Biochemist: The target is the single-stranded DNA-binding protein of Intestinibaculum porci, and the binder is a 73-residue minibinder.

The target sequence is MNSVQLIGNIATDLTLSKTQNGKDVVRFLLAVNFRDHADFIPVEAWNNLALNVHQYCQKGSKIAVVGYLHQYNTMEEEKRHLHIRVVAMQVDFLSPHVNDILDDEWSDEAEE

The starting design is SALSNEQFEEFASRITRAAQDLRDNGGSREEALRRFRRIMREAREAGASEAQLAALSSFFRMLILDEEEEEEQ

Modelled complex:
Amino acid sequence: MNSVQLIGNIATDLTLSKTQNGKDVVRFLLAVNFRDHADFIPVEAWNNLALNVHQYCQKGSKIAVVGYLHQYNTMEEEKRHLHIRVVAMQVDFLSPHVNDILDDEWSDEAEE
Amino acid sequence: SALSNEQFEEFASRITRAAQDLRDNGGSREEALRRFRRIMREAREAGASEAQLAALSSFFRMLILDEEEEEEQ
Repeated sequence: MNSVQLIGNIATDLTLSKTQNGKDVVRFLLAVNFRDHADFIPVEAWNNLALNVHQYCQKGSKIAVVGYLHQYNTMEEEKRHLHIRVVAMQVDFLSPHVNDILDDEWSDEAEE
Repeated sequence: SALSNEQFEEFASRITRAAQDLRDNGGSREEALRRFRRIMREAREAGASEAQLAALSSFFRMLILDEEEEEEQ
């Protein structure tokens, strides 16, 4: 079993990217409070979940994430570095009123 | 000492933008790495702990991963 549940605030600007296969993805850090500090957990969301996170959330939004841990490797100076991210399967929007069912009204204000 | 959460989030947002420019604007990987190294240097000068620097570095590496990163791959 590989299951992770997190509650936290989105700590980074949300950018929606599209892969060569046409998949939508959003990657961000989630600030998870623990006692007197925060842990910053890397999270990614795909496809419709990515679209919803990008549409209904912003930096500072409080969310709950259900997902799983997935490792990835990078090569730096001929050394392999192991990293872990959370792949989100479900996101619940917990911000007090930003994520009410009328979030479309907020989109009218996002014109810059 | 360490960065405040607000300072850390500002550096992390700059990392997000550097990686996005690579993906969306056809920017070179070398330019993205130069921006990343500058951001990391500035974070260290601002007082980032080693754990905070590792978190920023790991996040940048996740953002620029060139593989088809899908849950089903």

Where do they meet?

Structural biologist: On a surface of target strands and adjoining loops. The binder's helix 1 lies against target Ala11, Asp13, Leu29 and Phe40, while helix 3 reaches across target Arg27, Tyr72, His83 and Arg85. Every structure and every effect on binding here is computed, not measured.

Biochemist: Each step puts one mutation into the template, the best design so far. Is the binder worse after A12H?

Structural biologist: Yes, it is predicted to bind far worse. Binder Ala12, on helix 1, just grazes target Thr12 and Leu29. With histidine there is no reliable placement of the binder, so its contacts are unknown. A gap that suits a methyl group may be too tight for a ring.

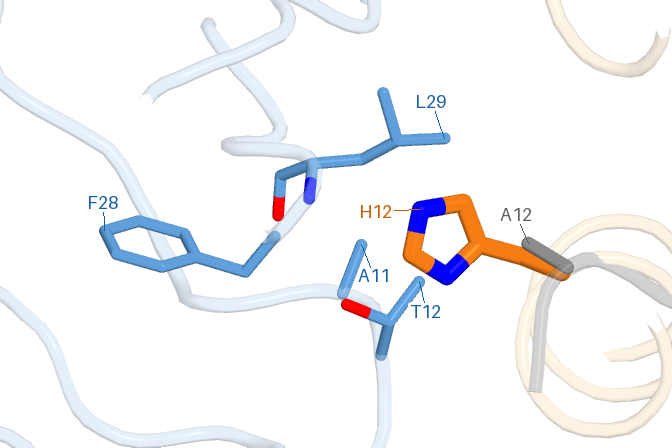
A12H laid onto the earlier design's pose, with the old side chain gray, the new one orange, and target Ala11, Thr12, Phe28 and Leu29 blue. Here and below, any dashes link polar atoms that lie close in one sampled model; the discussion ignores those that don't recur across predictions.

Biochemist: How does E9D alter recognition of the target?

Structural biologist: Predicted recognition worsens greatly. Binder Glu9, on helix 1, rests against target Ala11, and the aspartate variant cannot be placed with confidence. Aspartate keeps the charge but is a methylene shorter, which suggests that reach matters, or that its weaker preference for helices hurts.

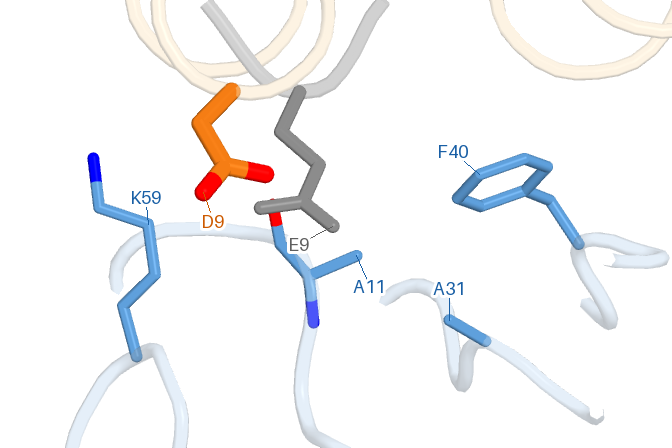
E9D beside target Ala11, Ala31, Phe40 and Lys59.

Biochemist: How does E71M change affinity?

Structural biologist: It probably leaves it about unchanged, by the prediction, so the template stays. Neither side chain at this position, late in helix 3, holds a lasting contact with the target. Elsewhere, binder Ser13 loses its hydrogen bond to the backbone of target Asp13, at no evident cost.

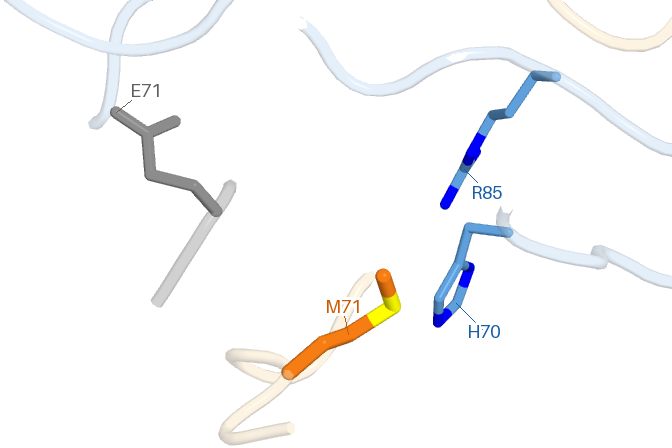
E71M near target His70 and Arg85, with the old binder laid onto the new pose.

Biochemist: Can you tell me whether S58Y damages the interface?

Structural biologist: Yes, binding is expected to suffer. Binder Ser58, on helix 3, hydrogen-bonds to target Tyr72 and His83. Tyrosine merely leans on that histidine, and binder Met62 loses its packing against target Tyr72. A small side chain probably permits the close approach those bonds need.

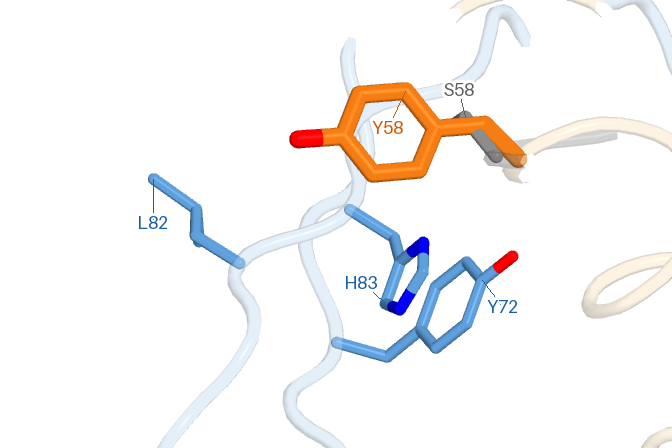
S58Y with target Tyr72, Leu82 and His83.

Biochemist: Does the N5W variant show enhanced affinity over the template?

Structural biologist: No, its predicted affinity is sharply diminished. Binder Asn5, early in helix 1, sits against target Phe40. Tryptophan could stack on a phenyl ring in principle, but this variant has no dependable bound arrangement. The indole may simply be too large.

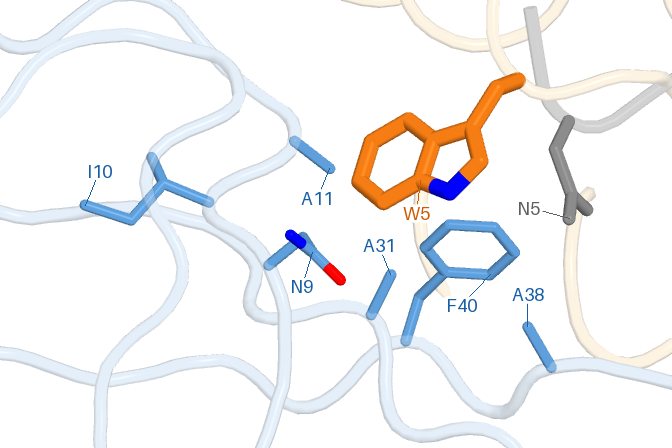
N5W among target residues including Ala11, Ala31, Ala38 and Phe40.

Biochemist: Is the binder worse than the template after S13A?

Structural biologist: No, it is predicted to bind better, and this becomes the template. Binder Ser13, on helix 1, hydrogen-bonds to target Lys59 and the backbone of target Asp13. Alanine keeps no steady contact, and the salt bridge from binder Arg17 to target Asp13 goes too. The contacts do not explain the gain, though alanine may stabilise the helix.

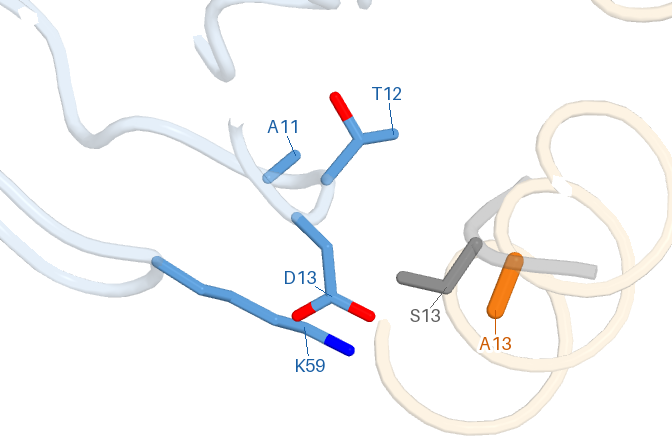
S13A beside target Ala11, Thr12, Asp13 and Lys59.

Biochemist: With Ala13 now in the binder, what does F59L do to recognition?

Structural biologist: Modelled recognition becomes much worse. Binder Phe59, on helix 3, nestles against target Thr12, Phe28 and Leu29, whereas the leucine variant finds no convincing pose. Leucine is also hydrophobic, so this patch seems to need the ring's size or flat shape.

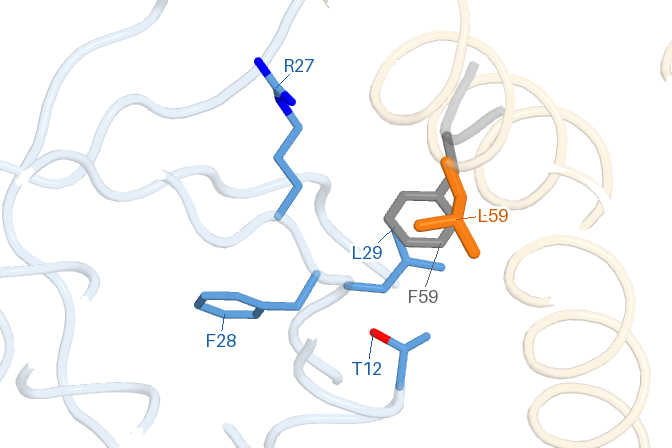
F59L with target Thr12, Arg27, Phe28 and Leu29.

Biochemist: What does L65H do to affinity?

Structural biologist: It is expected to lower it. Binder Leu65, on helix 3, lies against target Tyr72, while histidine finds no stable partner. The likely cost is giving up a contact and getting nothing back.

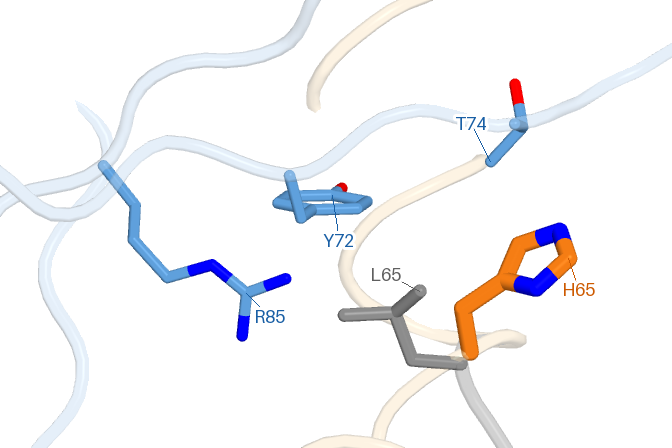
L65H near target Tyr72, Thr74 and Arg85.

Biochemist: Does E9Q damage the interface?

Structural biologist: Yes, predicted binding suffers badly. In this template, binder Glu9 touches target Ala11 and Phe40. Glutamine keeps the alanine contact but trades the phenylalanine for target Lys59. Its length is similar, so the charge may matter near that lysine. Taken with E9D, this suggests the position needs both reach and charge.

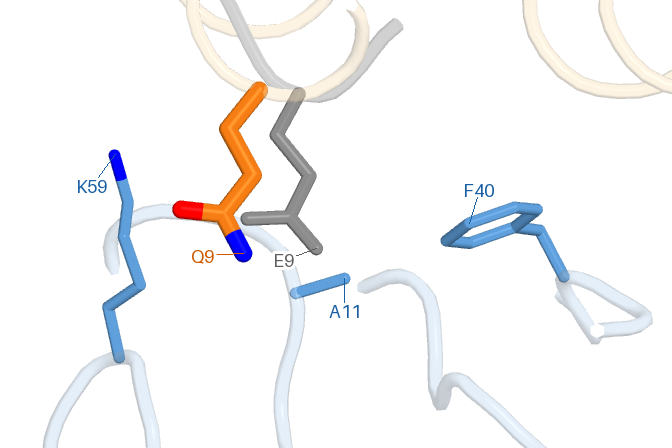
E9Q beside target Ala11, Phe40 and Lys59.

Biochemist: Does L65A enhance affinity over the template?

Structural biologist: No, computed affinity is greatly diminished. Alanine loses the leucine's contact with target Tyr72, makes no lasting replacement, and the binder shifts on the target. As with histidine, this part of helix 3 appears to be left without an anchor.

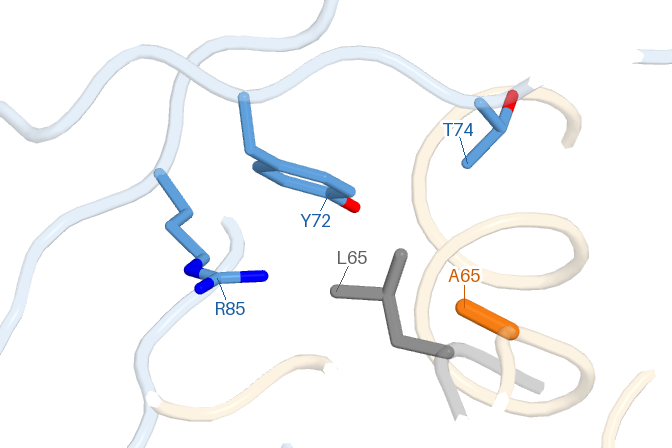
L65A with target Tyr72, Thr74 and Arg85.

Biochemist: Does F8K make a worse binder than the template?

Structural biologist: Yes, far worse in the prediction. Binder Phe8, on helix 1, packs against target Leu29 and Phe40. Lysine still touches the latter and hydrogen-bonds to the backbone of target Ala38, but the leucine contact is lost, and binder Asn5 comes off target Phe40. The polar bond apparently cannot repay the disrupted hydrophobic cluster.

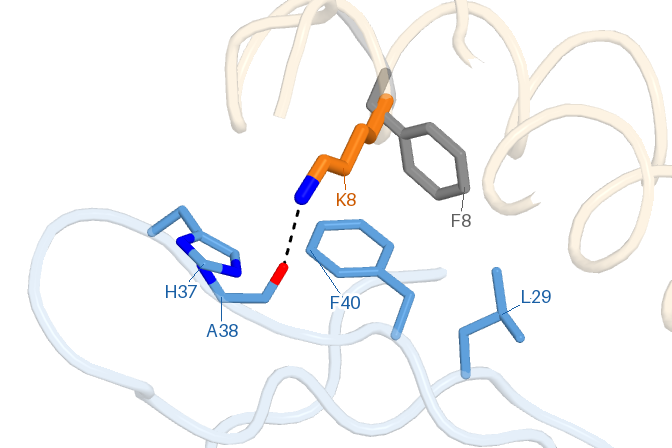
F8K among target Leu29, His37, Ala38 and Phe40.

Biochemist: How does M62F alter the way the binder recognises the target?

Structural biologist: Recognition is predicted to worsen severely. Binder Met62, on helix 3, fits among target Arg27, Pro42 and Arg85, and its backbone hydrogen-bonds to target Tyr72. Phenylalanine touches all of these plus target Val43 and Glu44, but the hydrogen bond goes and the pose moves. A rigid ring may displace the helix where flexible methionine adapts, so more contacts need not mean a better fit.

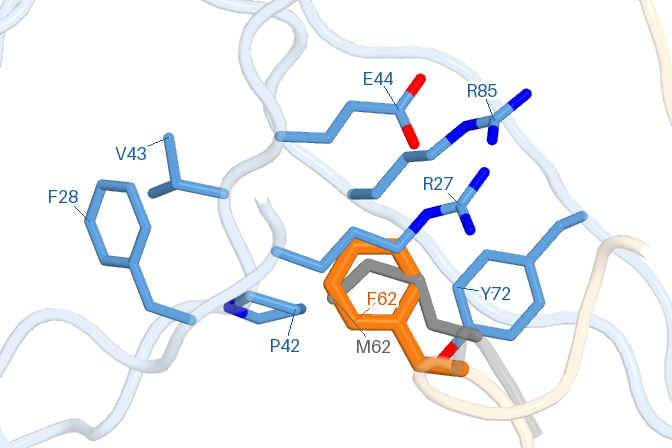
M62F among target residues including Arg27, Pro42, Val43, Glu44, Tyr72 and Arg85.

Biochemist: How does affinity respond to R61D?

Structural biologist: Predicted affinity falls steeply. Binder Arg61, on helix 3, forms a salt bridge with target Glu76 and rests on target His83. Aspartate hydrogen-bonds to that histidine and touches target Thr74, but the bridge is gone. Replacing a positive charge with a negative one near a glutamate probably accounts for the loss.

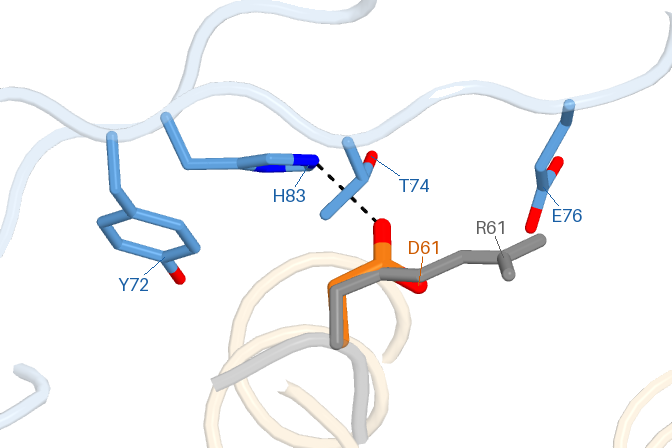
R61D with target Tyr72, Thr74, Glu76 and His83.

Biochemist: Would F59W harm the interface?

Structural biologist: Yes, modelled binding suffers. Tryptophan keeps the phenylalanine's contacts with target Thr12, Phe28 and Leu29 and adds target Arg27, but binder Phe8 loses its hold on target Leu29. The setback is milder than with leucine, suggesting that an aromatic ring suits the patch but a larger one disturbs its neighbours.

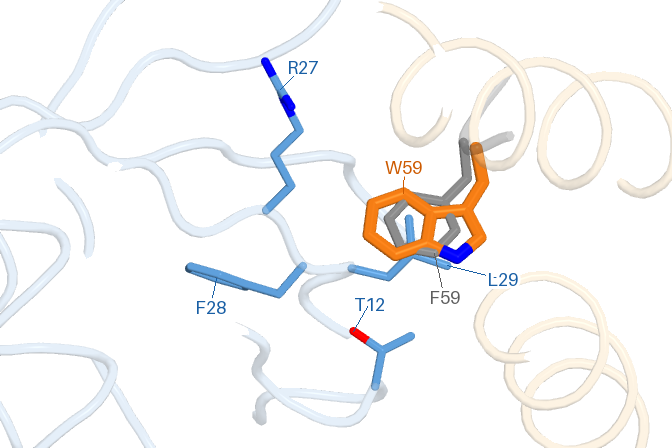
F59W beside target Thr12, Arg27, Phe28 and Leu29.

Biochemist: Does the L63E variant have higher affinity than the template?

Structural biologist: No, its expected affinity is much lower. Binder Leu63, on helix 3, lies along target Arg27. Despite its complementary charge, glutamate only brushes that arginine, and a new contact between binder Arg23 and target Ser17 does not compensate. Arginine also offers a hydrocarbon stem, and nonpolar packing may be what counts here.

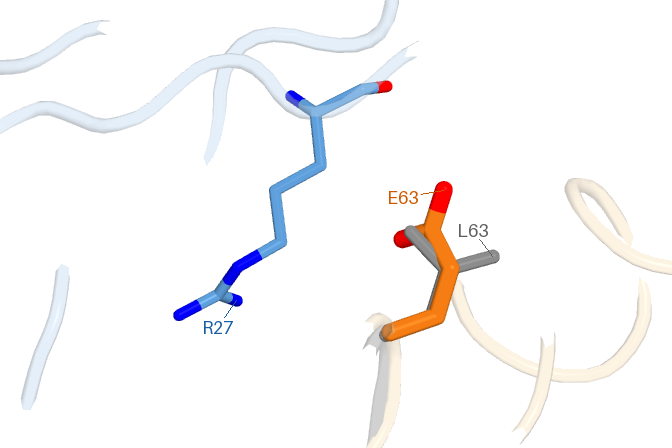
L63E next to target Arg27.

Biochemist: Is the binder worse after L63V?

Structural biologist: Yes, it is predicted to bind far worse. Valine hardly reaches target Arg27. Salt bridges appear from binder Arg37 to target Glu77 and from binder Asp66 to target Arg27, without rescuing it. Being nonpolar seems insufficient without leucine's reach, and valine's branching near the backbone also suits helices less.

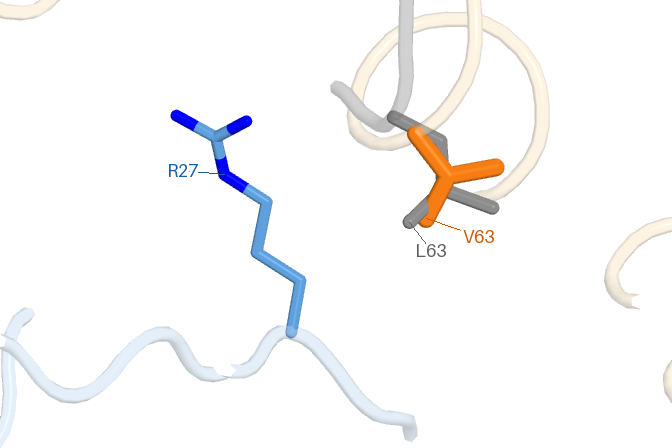
L63V next to target Arg27.

Biochemist: How does L65E affect recognition?

Structural biologist: Predicted recognition improves, and the mutation joins S13A in the template. The leucine's packing on target Tyr72 gives way to salt bridges with target Arg27 and Arg85. Unlike histidine or alanine, glutamate seems to replace the lost anchor with a better one. The same substitution forms no bridge at binder position 63, so placement appears to matter as much as charge.

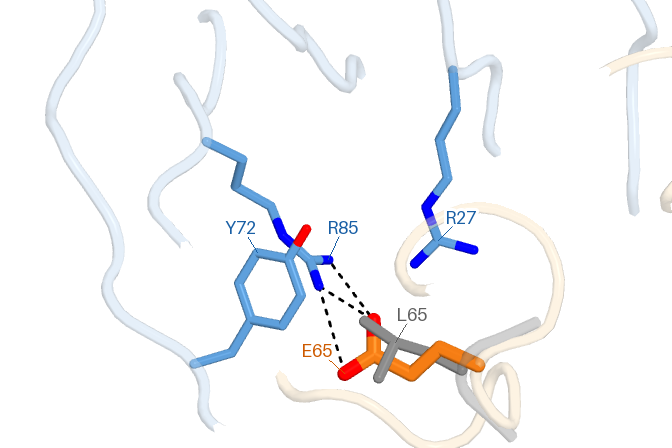
L65E with target Arg27, Tyr72 and Arg85.

Biochemist: How does T16Q change affinity?

Structural biologist: It is predicted to raise it, and the mutation is kept. Binder Thr16, on helix 1, only skims target Thr12 and Asp13. Glutamine packs against that aspartate and hydrogen-bonds to its backbone, probably because the longer side chain spans the gap. This seems to outweigh losing binder Glu9's contact with target Phe40 and binder Gln20's hydrogen bond to target Thr15.

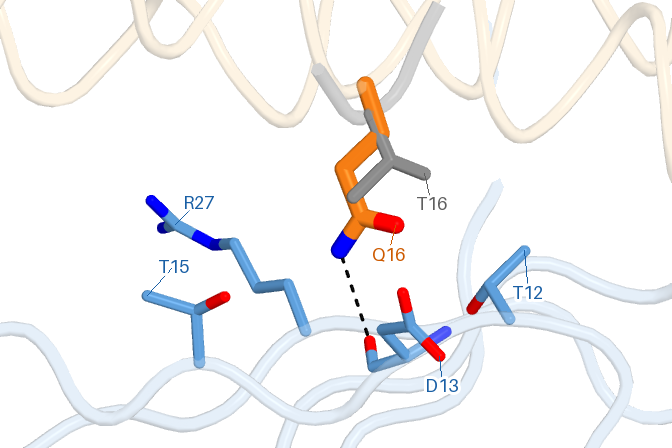
T16Q beside target Thr12, Asp13, Thr15 and Arg27.

Biochemist: Which design is best overall?

Structural biologist: The one carrying S13A, T16Q and L65E. It is predicted to bind far better than the starting design, with a confidently modelled interface.

Its sequence is SALSNEQFEEFAARIQRAAQDLRDNGGSREEALRRFRRIMREAREAGASEAQLAALSSFFRMLIEDEEEEEEQ

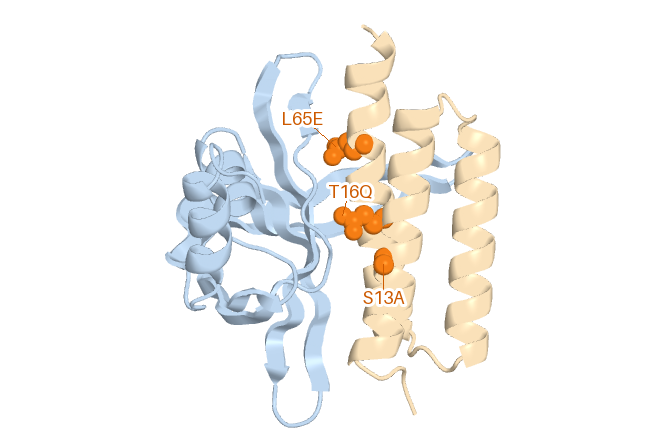
The whole final complex, with the target pale blue, the binder pale orange, and the side chains from S13A, T16Q and L65E as orange spheres.

Biochemist: What does this target want from a binder?

Structural biologist: The predictions favour a closely fitted hydrophobic centre. That means binder Phe8 against target Leu29 and Phe40, binder Phe59 against target Thr12, Phe28 and Leu29, flexible binder Met62 beside target Pro42, and binder Leu63 along target Arg27.

Around it, they favour polar groups that reach their partners: binder Glu65 to target Arg27 and Arg85, binder Arg61 to target Glu76, and binder Gln16 to the backbone of target Asp13. They also prefer glutamate at binder position 9, alanine at 12 and 13, and compact polar side chains at 5 and 58.

They disfavour bulky rings at binder positions 5, 12, 58 and 62, shorter side chains at 9 and 63, and either leucine or tryptophan at 59. They also count against adding charge at 8 or 63, removing it at 9, reversing it at 61, and leaving 65 without a partner.